# Mutating a minibinder against the penicillinase repressor

The target is the penicillinase repressor.

Target sequence: MRKTQMVTDRELEIMKILWARGQASVRDVQEDLNRETGPVAYSTVQTLLNIMEEKKGLVRHVVEGRTFIYHPKKSSERTIRELTRKFVDRVFDGALDRVMVALLDSKPPTAEDLERLRAMIDEAQKQSTLPPAESAAETSEADA

Starting binder: SEAMQNFQYFAIEQLMQSMEELEKEGASKEELKRAFLERAGEMVDNMLDAPELLKRKEEEEAQ

All structures here are modeled, and every verdict on binding is a prediction from those models rather than a measurement.

## The middle of helix 1 and the far end of helix 2

The first step is Q17L in the binder, and its predicted effect is weaker binding. Neither side chain at this helix 1 position keeps steady contact with the target, so the contacts don't explain the loss.

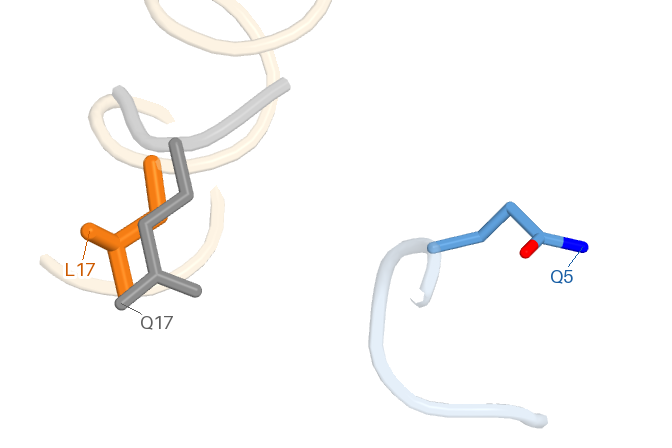
Q17L near target Q5, with the old side chain in gray, the new one in orange and target residues in blue. Only one of the repeated predictions is pictured each time, with dashes for its possible hydrogen bonds; the text goes by what most predictions agree on, which may be fewer bonds.

Next is R56I, on helix 2: predicted binding stays put. The arginine sits near the similarly charged target R21, while isoleucine has no lasting partner. Removing that possible repulsion brings no clear gain, so the starting design stays.

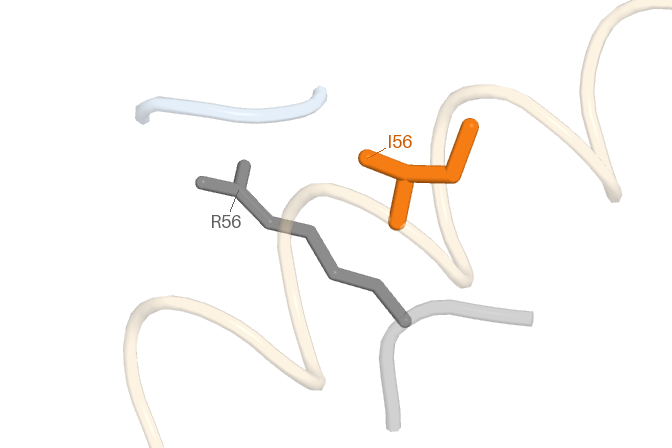
R56I, with the old binder laid onto the new pose and no target residue close enough to draw.

With L48N in place, modeled binding is weaker than for the best design so far. This helix 2 leucine rests against target A111, L114 and E115, whereas asparagine only grazes L114. A polar amide is probably a poor cover for that largely nonpolar patch.

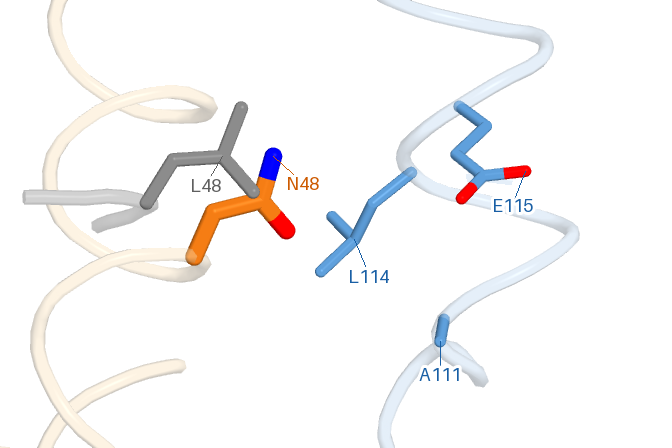
L48N beside target A111, L114 and E115.

## Along both helices

When E13K/M16E/E52N/L54H is introduced, binding is predicted to weaken. On helix 1, K13 loses the glutamate's hydrogen bond to target S75 and its contact with I80, and E16 meets target L83 instead of T84 and F87. On helix 2, N52 removes a like charge near target E36, and H54 loses a faint touch on target P109. The pose also shifts. Putting a charge near hydrophobic residues may hurt, but no mutation can be singled out.

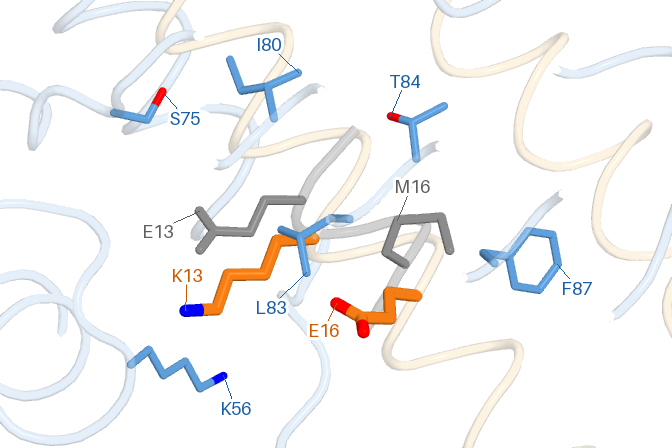
M16E and E13K with target S75, I80, L83, T84 and F87.

After Q8K/Q17L/M43A/L48A, the expected affinity is lower. K8 keeps the hydrogen bond to the target's L103 backbone and adds others at D105 and K107, while L17 reaches target L83. On helix 2, A43 lets go of target L103, and A48 retains only a brush with target L114. Lost packing may outweigh the new bonds, though the mutations aren't separated here.

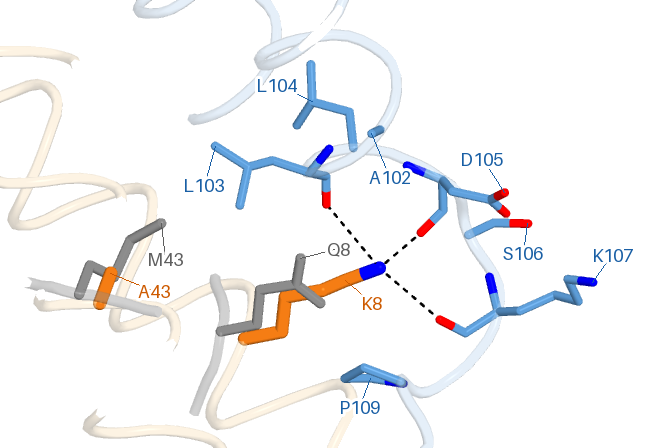
Q8K and M43A with target L103, D105, K107 and P109.

According to the prediction, K29I makes the binder worse at holding the target. The lysine on helix 2 only skims target R90 and V91, and isoleucine settles against V91. That closer contact doesn't explain the drop. The starting sequence remains the best design so far.

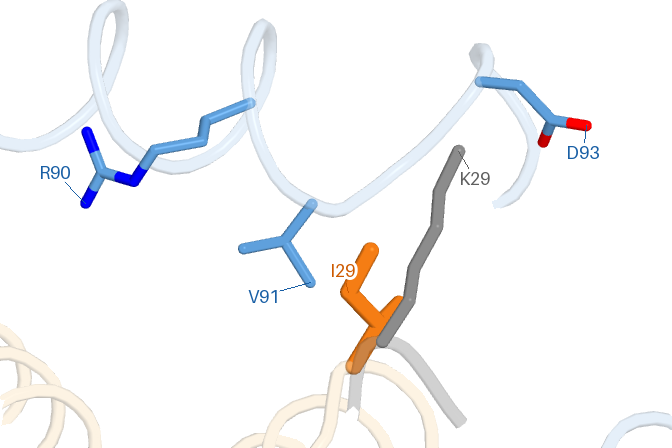
K29I near target R90, V91 and D93.

## Around position 50 of helix 2

The likely effect of P51L, going by the model, is stronger binding. Proline has no stable contact, while leucine lies against target T110 and A111. Binder D49 also gains a salt bridge to target K16. Leucine plausibly helps both by adding nonpolar surface and by suiting a helix better than proline does. P51L is carried forward.

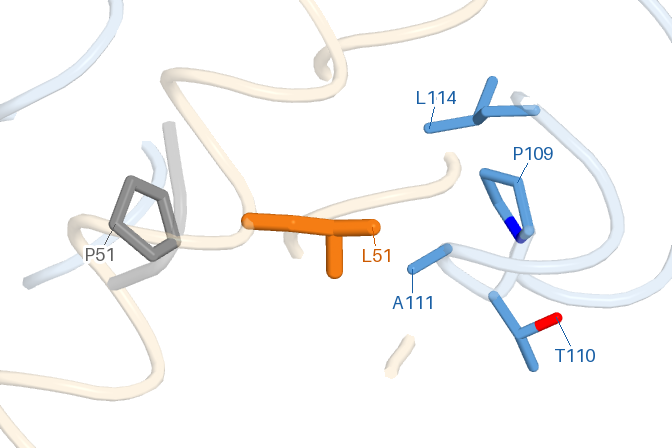
P51L with target P109, T110, A111 and L114.

On to D45N: computed binding holds level. The salt bridge to target R118 becomes a hydrogen bond to the same residue, which suggests that a neutral polar partner is enough there. D45 stays.

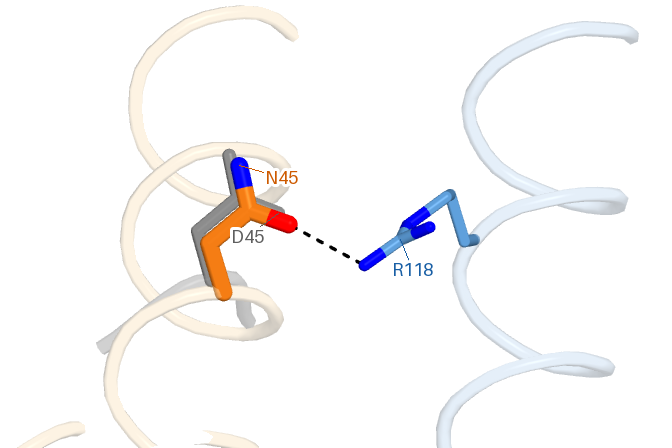
D45N facing target R118.

With Q8S/K24E/E30K/L53E in place, predicted binding is weaker than for the best design so far. S8 still touches target P109 but loses the hydrogen bond to the target's L103 backbone. E53 gives up the leucine's packing against target K16, I17 and A20. Binder positions 24 and 30 have no steady contact before or after, so the other two are the likelier culprits, although this step can't apportion blame.

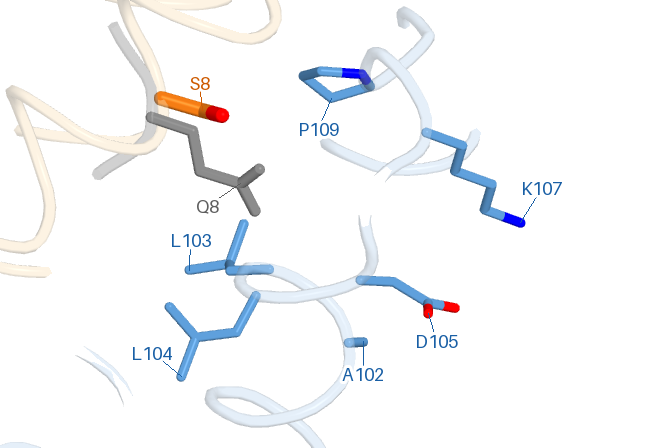
Q8S with target L103, D105, K107 and P109.

When A50F is introduced into the best design so far, modeled binding improves. Alanine hardly reaches target K16, whereas phenylalanine spreads over K16, W19 and A20. The ring probably covers nonpolar surface that a methyl group leaves open, including the hydrocarbon part of the lysine. A50F is kept alongside P51L.

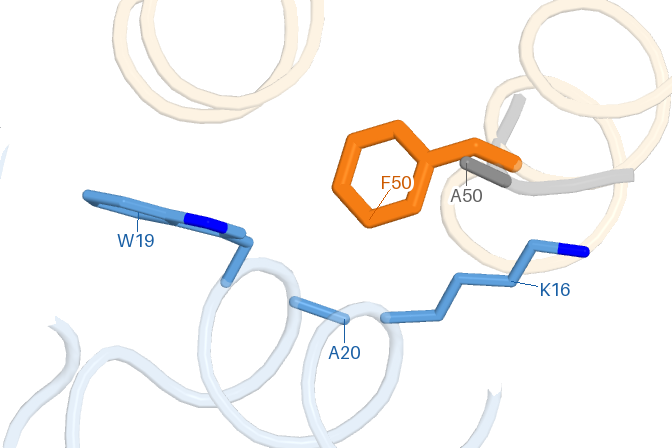
A50F beside target K16, W19 and A20.

## The aromatic positions and Q8

After Y9F, the predicted affinity is about the same. Tyrosine on helix 1 leans on target I80, and phenylalanine touches E77 and R81 as well. The hydroxyl seems dispensable, but the wider contact yields no clear benefit, and this step isn't adopted.

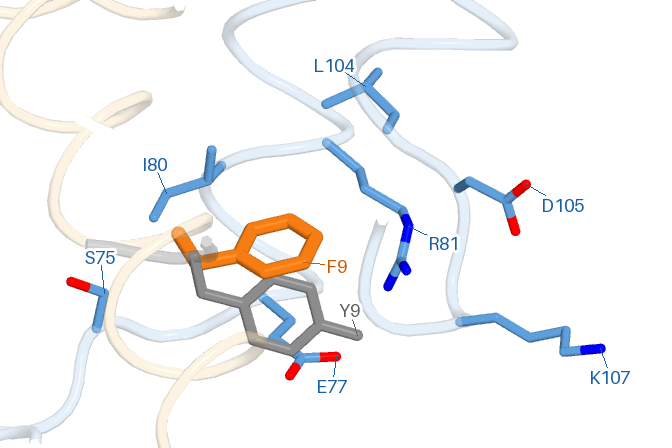
Y9F with target E77, I80 and R81.

According to the prediction, F50D makes the binder far worse at holding the target. Packing across target K16, W19 and A20 dwindles to a marginal contact with K16. An acid near a lysine looks attractive on paper, but the alanine, phenylalanine and aspartate variants together suggest that this site rewards nonpolar bulk.

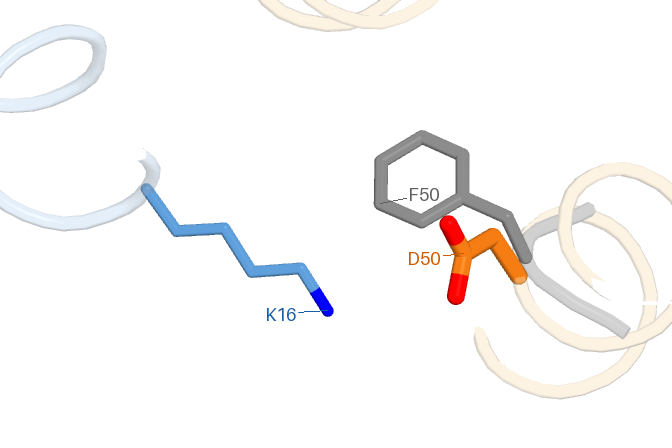
F50D near target K16, with the old binder laid onto the new pose.

The expected effect of F7R is much weaker binding. F7 on helix 1 nestles against target L12, K16 and W19. Arginine leaves that patch and only grazes target M6, and the pose shifts. A flexible cation is probably a poor substitute for the ring, especially beside a target lysine.

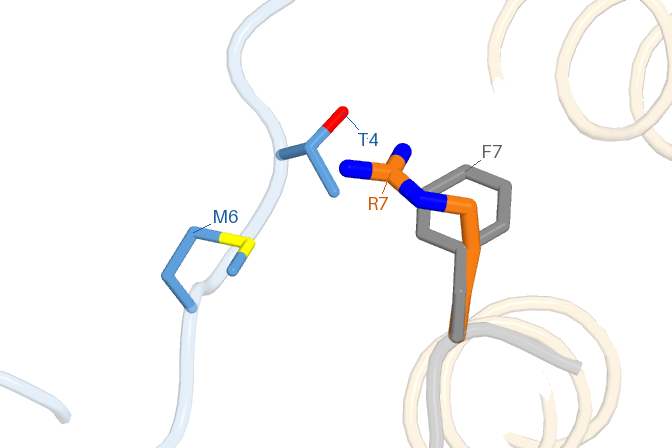
F7R near target T4 and M6, with the old binder laid onto the new pose.

Now Q8I: predicted binding goes down. Isoleucine still contacts target P109, but its side chain can't make the glutamine's hydrogen bonds to the target backbone at L103 and S106. Those bonds are probably what is missed. The serine variant fits that reading, while the lysine variant kept backbone bonds but came with packing losses elsewhere.

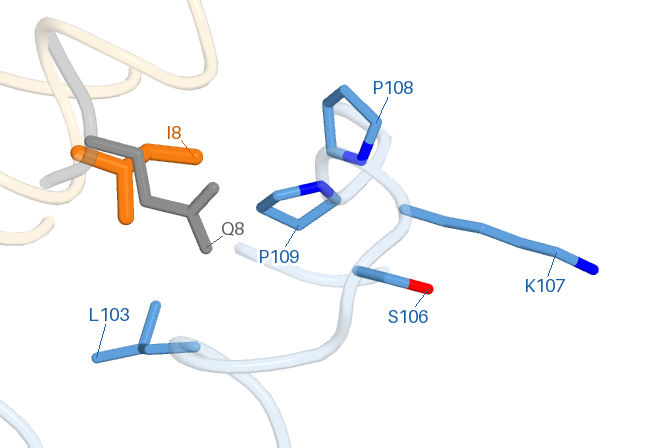
Q8I with target L103, S106 and P109.

With F10T in place, computed binding is far weaker than for the best design so far. The helix 1 ring sits against target M15, and threonine touches target W19 instead. The smaller side chain probably leaves hydrophobic surface uncovered, and its branching near the backbone may also suit the helix less well.

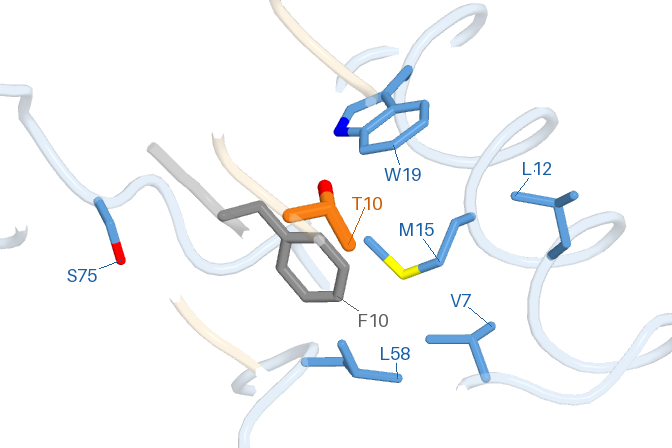
F10T with target V7, L12, M15 and W19.

## Early helix 1 and the helix 2 face toward target F92

When A3K/Y9F/Q17L/K33Q is introduced, predicted binding improves. A3 scarcely meets target W19, while K3 rests on target A20 and hydrogen bonds to its backbone. F9 again extends from target I80 to E77 and R81, and position 17 moves from target M6 to T4 and Q5. Q33 trades a salt bridge with target D93 and packing on V91 and L96 for a hydrogen bond to the V91 backbone and contact with F92.

Alone, Y9F was neutral, and Q17L was unfavorable in the starting design. That hints at K3, Q33 or a combined effect, but none is isolated. All four mutations are carried forward.

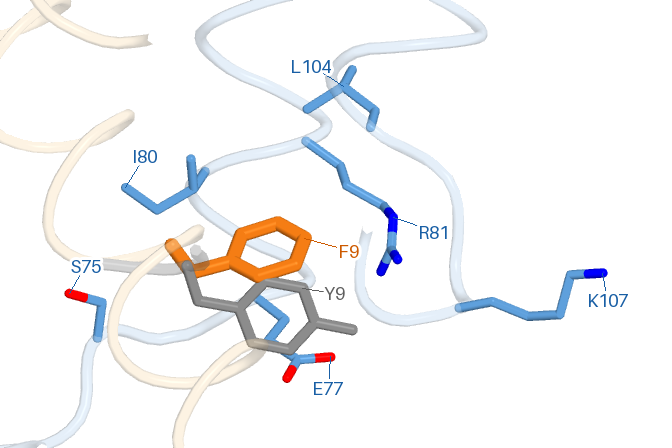
Y9F, one mutation of this step, with target E77, I80 and R81.

After Q5Y, the modeled affinity is essentially the same. Glutamine touches target E77 and P108 and hydrogen bonds to the S106 backbone. Tyrosine bonds to target E77 and R81 instead and lies along S106 to P108, while binder F7 loses touch with target L12. The gains and losses may simply cancel, and Q5 stays.

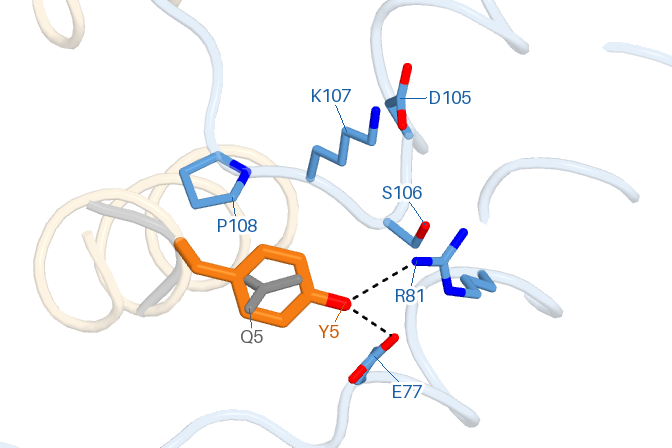
Q5Y with target E77, R81, S106, K107 and P108.

According to the prediction, L37T makes the binder no better or worse at holding the target. Leucine contacts target F92, L96, I121, A124 and Q125, and threonine keeps only F92 and Q125. Binder A40 picks up target I121, which may partly compensate. Evidently a residue with many neighbors need not be critical. L37 is retained.

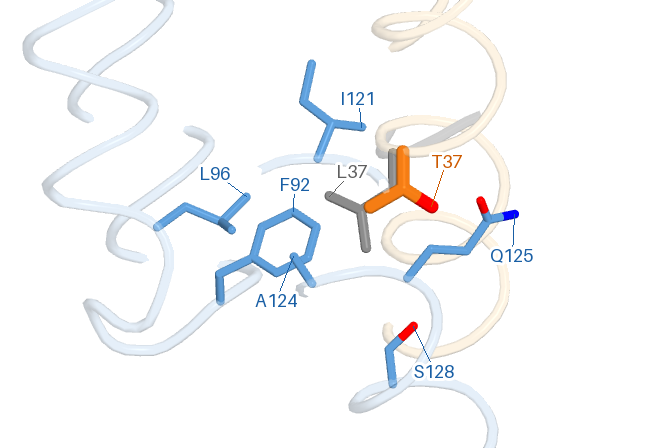
L37T with target F92, L96, I121, A124 and Q125.

## The interface as a whole

The best design overall carries A3K/Y9F/Q17L/K33Q/A50F/P51L. It is predicted to bind far better than the start, and its interface is modeled with confidence.

Final binder: SEKMQNFQFFAIEQLMLSMEELEKEGASKEELQRAFLERAGEMVDNMLDFLELLKRKEEEEAQ

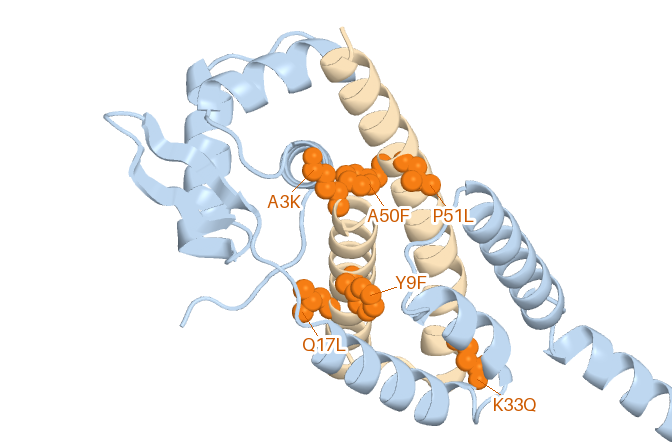
The final complex, with the target in pale blue, the binder in pale orange and side chains that differ from the start as orange spheres.

The predictions favor large nonpolar rings at binder positions 7, 10 and 50, covering the target surface formed by L12, M15, K16, W19 and A20. They also favor leucines at binder positions 48 and 51 against target A111 and L114, and a side chain at position 8, such as glutamine, that can hydrogen bond to the target backbone near L103. Binder K3, F9, L17 and Q33 are supported only as a set.

Binder positions 5, 9, 37, 45 and 56 tolerate the replacements tried. What the predictions disfavor most is a charged or small polar residue in place of F7, F10 or F50. They also argue against asparagine at position 48, proline at 51 and isoleucine at 8 or 29, so added hydrophobicity is favored only at particular sites.